# Fitting a minibinder to a Bacillaceae DUF3888 protein

How do you cover oily rings without stranding the charges beside them? This site on a DUF3888 domain-containing protein from Bacillaceae mixes aromatic side chains, which tend to favor burial, with acidic ones, which need water or a polar partner.

Target sequence: MKKLIVLFTILLMCATGNSVNAKKPQESKEIKPYAEDWYVTPEDIIRDIVFPSIDKRVMQEYPGNDAATFGWQSQRIVGIVYNNNHSYDISISIHVPDERNAPGNYAHDLVKVRVSPSCDSPKIGCSHGFKVELLDYEHLNKEEVE

Starting 90-residue minibinder: MSLKEVLQEAIEIAERDAKKNPPNKEVYEEIIKIFKEILNSPDPKKEFKKQKNRIKEAYRELMRARGGMSKEVQDVLFKIVEQFKKIEKE

Predicted starting complex, target first:
């Protein structure tokens, strides 16, 4: 008798649950937050924003290096610092194919860029349009070789 | 790995990623086209050397794609660079 009552209660809860799922928004059905097979993270967006500045600097850091001209690999964002003028300093670890090294070796470089969203606020102390600035480029392998 | 094995892997990964990323499909299709032309040539090693700048340009275009290259595509790019280094020493 108790098991029968518990089973009836569970079935009732399932039935009442079905009637509620239709109340909300067509908007959530029209907008998928991610692609089914591939999705974009905030880190991917940051990489896209900073890519042109880093790529330009990589080409300057490896003049005459044919391997580096194929491309480089972004490994990780390793640091983000917010500045008082409403800009962000982003540190990114990268690997660059360096033709001067033995096969399988990569240059390990650390890049710092400043991303400044558009901001015009005397209270924040910002007066700038959107920009990306290369702040620093460090070759980490030089220390390892020594 | 042999050149044939590296290029077959590169095609496989690009075909997979092209299906998962429709907005960038044409960029992946150019890479696939180049590597198939090389594999189907009478002398793939000679053709691979000949096509170097075209391969370079295709991968640089892919680097500008949304979200950049997948990790697997980036790893294969480094294998392709190693194949050029190997062949240039010969």
């Amino acid at each position: 008798m108790k098991k029968l009552i518990v089973l009836f209660t569970i079935l009732l809860m399932c039935a009442t649950g079905n009637s509620v799922n239709a109340k909300k928004p067509q908007e959530s059905k029209e907008i998928k937050p991610y692609a089914e097979d591939w999705y974009v993270t905030p880190e991917d967006i940051i990489r896209d924003i900073v890519f042109p500045s880093i790529d330009k600097r990589v080409m300057q850091e490896y003049p005459g290096n044919d391997a580096a001209t194929f491309g480089w690999q972004s490994q990780r964002i390793v640091g983000i610092v917010y500045n008082n003028n409403h800009s962000y300093d982003i540190s990114i670890s990268i690997h660059v194919p360096d033709e001067r090294n033995a096969p399988g070796n990569y240059a390990h470089d650390l890049v710092k860029v400043r991303v400044s969203p558009s901001c015009d606020s005397p209270k924040i102390g910002c007066s700038h349009g959107f920009k990306v600035e290369l702040l620093d480029y460090e070759h980490l392998n030089k220390e390892e070789v020594e | 790995m042999s050149l044939k094995e590296v290029l077959q892997e590169a095609i496989e990964i690009a075909e997979r990623d092209a299906k998962k990323n429709p907005p960038n499909k044409e960029v992946y299709e150019e890479i696939i086209k180049i590597f198939k032309e090389i594999l189907n040539s009478p002398d793939p090693k000679k053709e691979f050397k000949k096509q170097k700048n075209r391969i370079k340009e295709a991968y640089r275009e892919l680097m500008r794609a949304r979200g950049g290259m997948s990790k697997e595509v980036q790893d294969v790019l480094f294998k392709i660079v190693e194949q050029f280094k190997k062949i240039e020493k010969e």

Nothing was tested at the bench: all structures and effects on binding are a model's predictions. A script made swaps in the best design so far, called the parent. Below, binder residues go by position, while names such as F70 always belong to the target.

## The loop near W38 and the aromatic patch

The first design swapped P to Q at position 23, a loop residue with no steady contact. Its rank hardly moved, so the parent stayed. Glutamine reached W38, but the pose shifted and contacts with Q73 and D98 were lost, perhaps cancelling the gain.

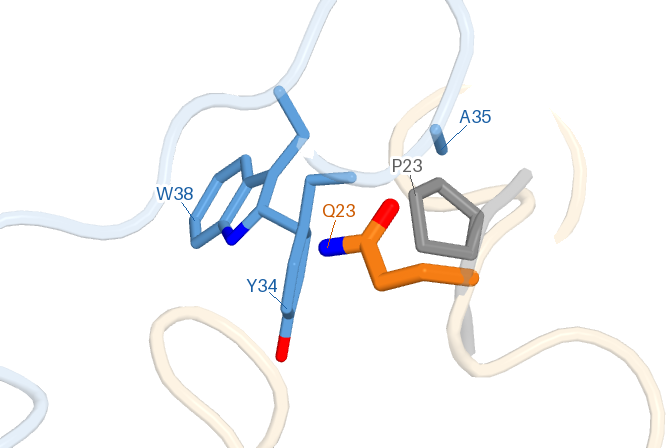
P to Q at position 23 near Y34, A35 and W38, with the old binder laid onto the new pose (old side chain gray, new orange, target blue). Here and below, any dashes link polar atoms that lie close in one sampled model; the discussion ignores those that don't recur across predictions.

Next came M to I at position 63, in helix 3, and Q to L at position 74, in helix 4. Methionine lay against F51, G71 and W72, while glutamine hydrogen-bonded to Q73. The pair ranked better and became the parent. In a shifted pose, isoleucine kept the same partners and leucine met W72, H95, P97 and Y106. Covering those rings with a nonpolar side chain plausibly helped, though neither swap was tried alone.

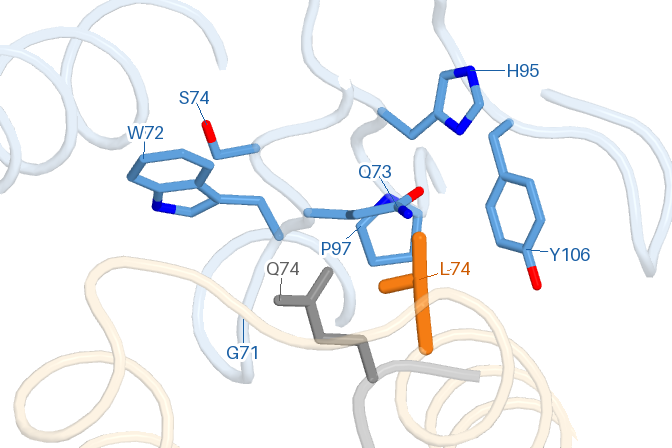
Q to L at position 74, among W72, Q73, H95, P97 and Y106.

Swapping N to Q at position 21 lengthened a loop residue resting on W38. The design tied with the parent and was dropped. The longer amide simply touched the same ring.

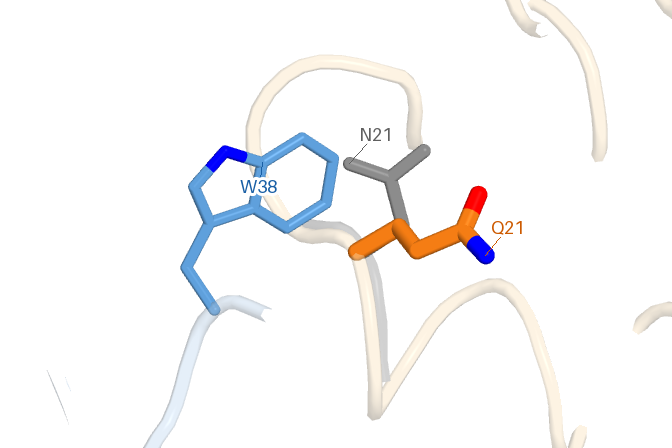
N to Q at position 21, beside W38.

## The acidic edge and F70

R to P at position 66 replaced an arginine that had no regular partner, in the loop between helices 3 and 4. This outperformed the parent in silico and was kept. Proline touched V40, position 64 gained a salt bridge to D48, and the backbone at 67 hydrogen-bonded to D44. A stiffer loop may have lined these neighbors up with the acids.

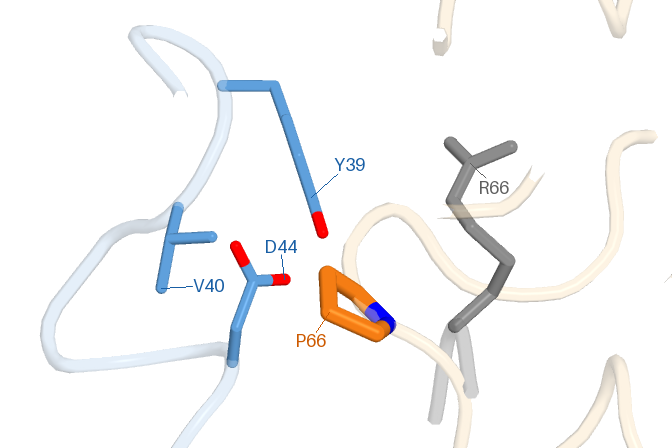
R to P at position 66 near V40 and D44, with the old binder laid onto the new pose.

Two helix 3 swaps followed: R to E at position 60 and R to Y at position 64. The arginines formed salt bridges with D55 and D48, respectively. The design ranked far worse, with no reliable pose to inspect. Removing both positive charges and adding a negative one probably suited this acidic surface poorly.

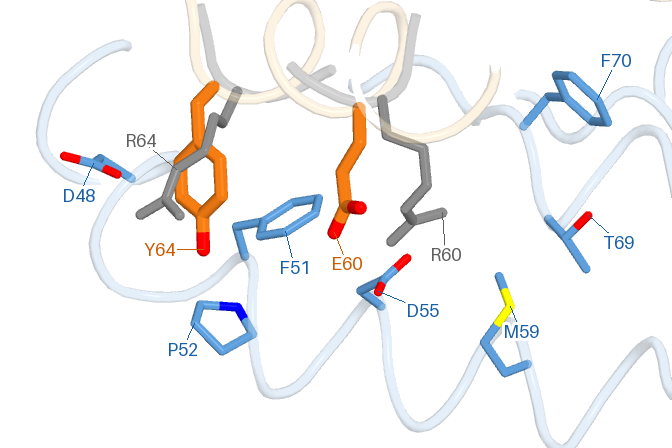
R to E at position 60 and R to Y at position 64, with D48, F51 and D55.

Another design combined P to D at position 66, which touched V40, with L to W at position 77, which leaned on F70 from helix 4. It underperformed badly in silico and could not be placed with confidence. Charge repulsion in the loop or crowding at F70 could be responsible.

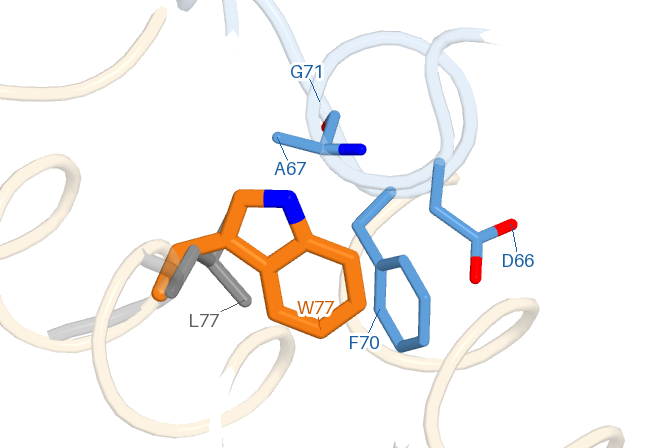
L to W at position 77 near F70 and G71, with the variant laid onto the parent's pose.

K to R at position 56 came with L to K at position 77 and E to N at position 82. The old residues contacted T69 and F70, rested on F70, and grazed P103, respectively. This combination was expected to hurt binding greatly. Positions 56 and 82 kept their partners, but the new lysine scarcely reached F70, and position 74 lost W72 and P97. Charge in a nonpolar contact was a likely culprit.

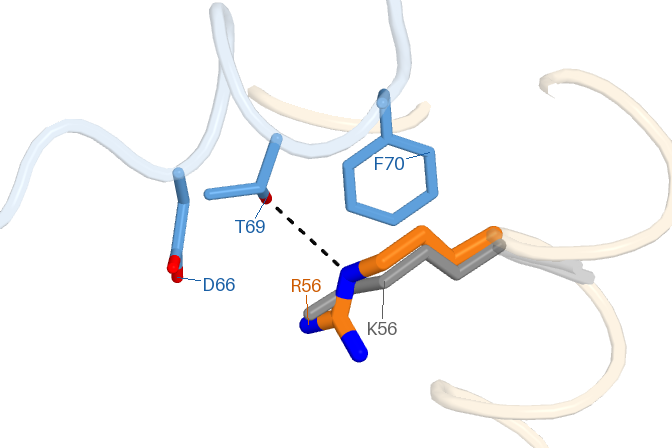
K to R at position 56, with D66, T69 and F70.

## Around Y106 and W38

The next design carried N to Q at position 21, S to P at position 70 and K to L at position 71. Asparagine now lay on Y39, serine brushed Q73, and lysine skimmed Q73 and Y106. It ranked better, and all three swaps were carried forward. Leucine settled against Q73, H95 and Y106, while positions 20 and 22 engaged W38. The new glutamine and proline made little contact. Added nonpolar burial and a firmer start to helix 4 may both have contributed.

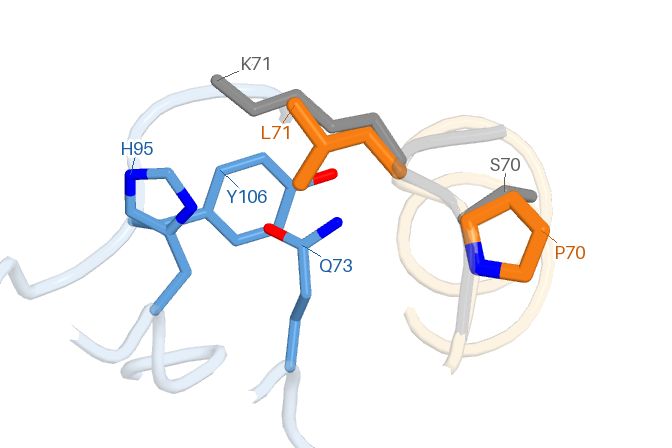
K to L at position 71 and S to P at position 70, with Q73, H95 and Y106.

P to Q at position 23 returned, with the proline now lying against Y34 and W38. The ranking was essentially unchanged, and proline stayed. Glutamine held only W38 and its neighbors lost contacts, suggesting some slack in this loop.

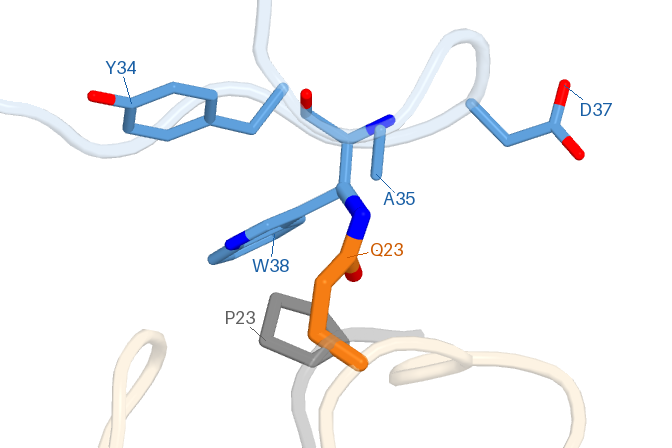
P to Q at position 23, with Y34, A35, D37 and W38.

That same swap was then paired with Y to F at position 59, a helix 3 residue at the fringe of F70. Together they ranked worse. Phenylalanine remained peripheral and the loop shed much the same contacts as before, so the contacts did not explain the drop.

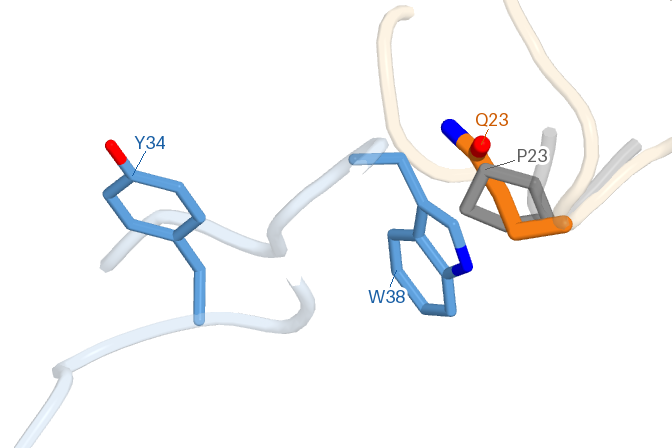
P to Q at position 23, beside Y34 and W38.

R to V at position 64, L to Q at position 74 and F to M at position 84 came together. Arginine had engaged D48 and F51, leucine had covered W72, P97 and Y106, and phenylalanine had met F70. The design fell far below the parent in silico. The pose shifted, leaving valine with only F51, glutamine with Q73 and methionine with no steady partner. Losing the salt bridge and the aromatic cover probably added up.

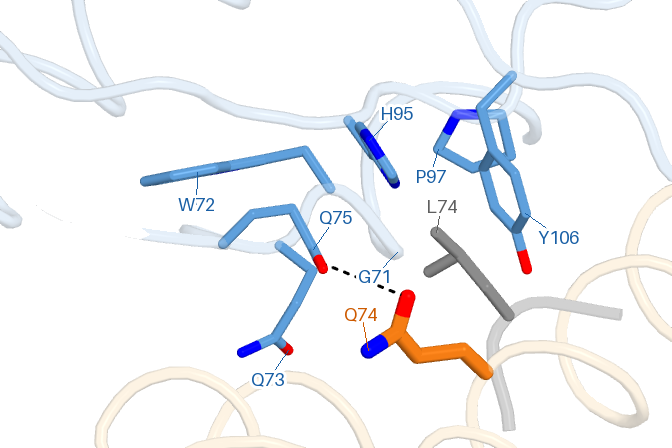
L to Q at position 74, among W72, Q73, P97 and Y106.

On its own, Y to F at position 59 removed a hydroxyl from the ring grazing F70. It ranked level with the parent and was not kept. The contact stayed marginal. The earlier penalty therefore seemed to need the swaps at 23 and 59 together.

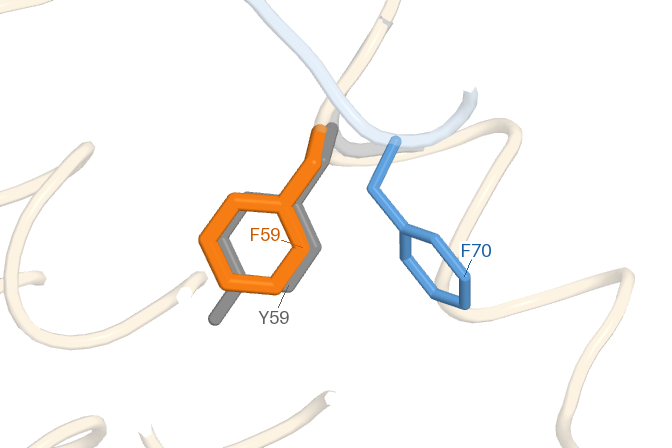
Y to F at position 59, beside F70.

## The helices facing D55, T69 and F70

One design joined K to R at position 56, P to T at position 70 and F to Y at position 84. Lysine contacted T69 and F70, proline brushed Q73, and phenylalanine rested on F70. No clear change in binding was predicted, and the parent stood. All three kept their partners, and arginine added a salt bridge to D66, perhaps offset by lost loop contacts at A35 and W38. This made arginine a less likely cause of the earlier drop involving position 77.

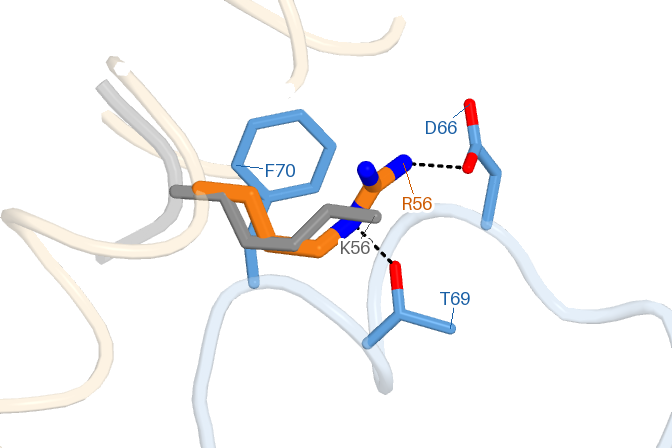
K to R at position 56, near D66, T69 and F70.

F to Y at position 84, against F70, was also tried with P to Q at position 23, against Y34 and W38. The result was another draw, and neither was adopted. Glutamine kept W38 and tyrosine kept F70, suggesting that either aromatic ring could serve at 84.

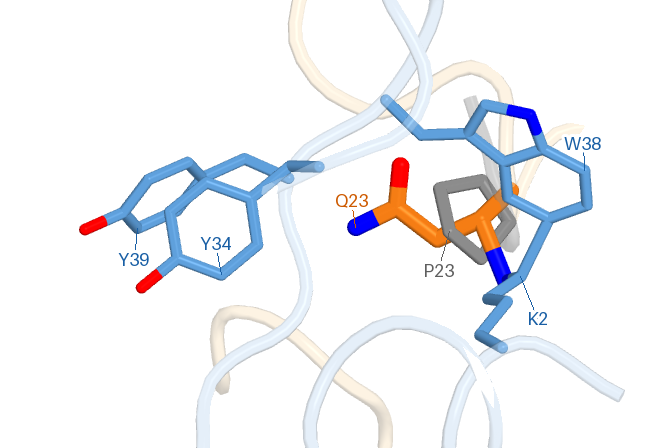
P to Q at position 23, with Y34, W38 and Y39.

Then came P to A at position 23, R to N at position 60 and A to I at position 65. Proline touched Y34 and W38, arginine engaged D55, F70 and the T69 backbone, and alanine skimmed R47. The design ranked much worse. Asparagine hydrogen-bonded to the target backbone but lost D55, while the other two made only glancing contacts. The missing salt bridge and a looser loop were both plausible causes.

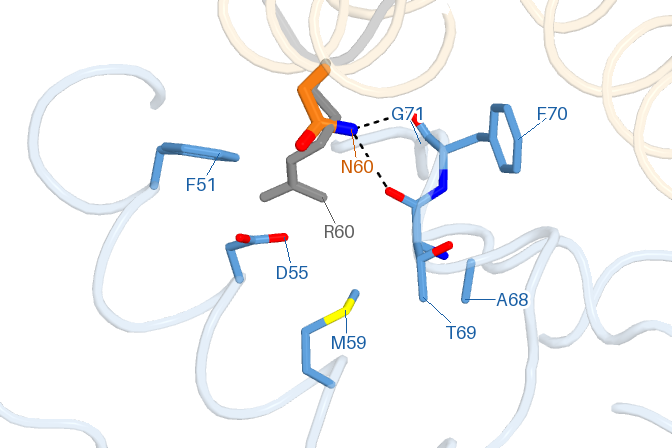
R to N at position 60, with D55, T69 and F70.

R to K at position 60 preserved the charge facing D55, and was paired with G to Y at position 68, a loop residue just reaching R47. The pair underperformed severely in silico. Lysine still bonded to D55 and T69, and tyrosine found W38, so the contacts offered no clear explanation. The loop may need glycine's flexibility, or position 60 may need arginine's shape.

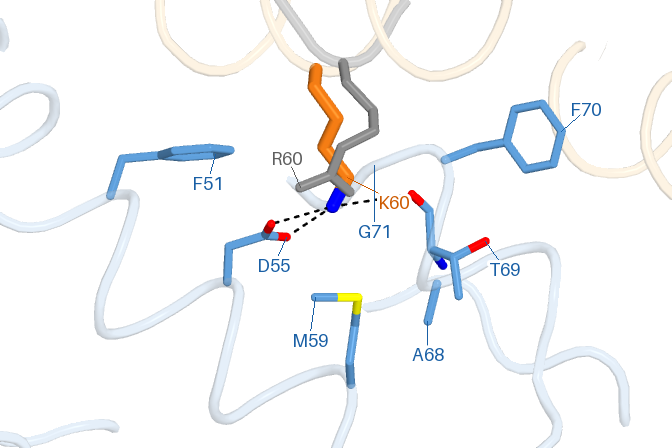
R to K at position 60, with F51, D55, T69 and F70.

K to M at position 20, K to Y at position 56 and P to I at position 66 were also combined. The backbone at 20 hydrogen-bonded to W38, position 56 held T69 and F70, and proline sat against W38 and D44. These swaps were expected to hurt substantially, and no trustworthy pose emerged. Reduced positive charge, bulk beside F70 or a less rigid loop might each have mattered.

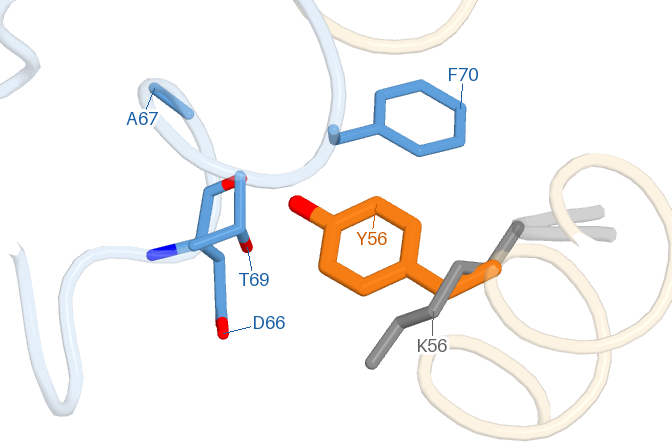
K to Y at position 56, with D66, T69 and F70.

## The whole interface

The best design ranked far better than the start. It carried N to Q at position 21, M to I at 63, R to P at 66, S to P at 70, K to L at 71 and Q to L at 74.

Final sequence: MSLKEVLQEAIEIAERDAKKQPPNKEVYEEIIKIFKEILNSPDPKKEFKKQKNRIKEAYRELIRAPGGMPLEVLDVLFKIVEQFKKIEKE

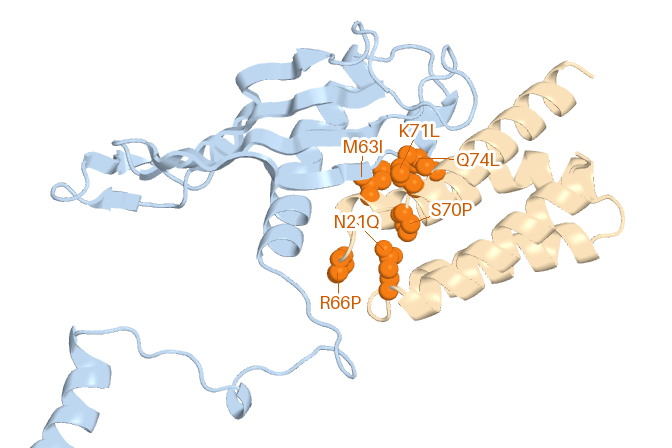
The final complex, with the target pale blue, the binder pale orange and side chains that differ from the start as orange spheres.

The predictions favor nonpolar cover for the target's rings: leucines at binder positions 71 and 74 around Y106, isoleucine at 63 against F51 and W72, and leucine at 77 with an aromatic at 84 on F70. Beside that cover, they favor arginines at 60 and 64, facing D55 and D48, and a long basic side chain at 56. Proline at 66 was the only swap that improved the ranking on its own.

They argue against putting polar residues at 74 or 77, replacing either arginine, or giving up proline at 66 or glycine at 68 in the connecting loop. Each of these warnings came from swaps made in combination, so the blame on any one position remains an inference.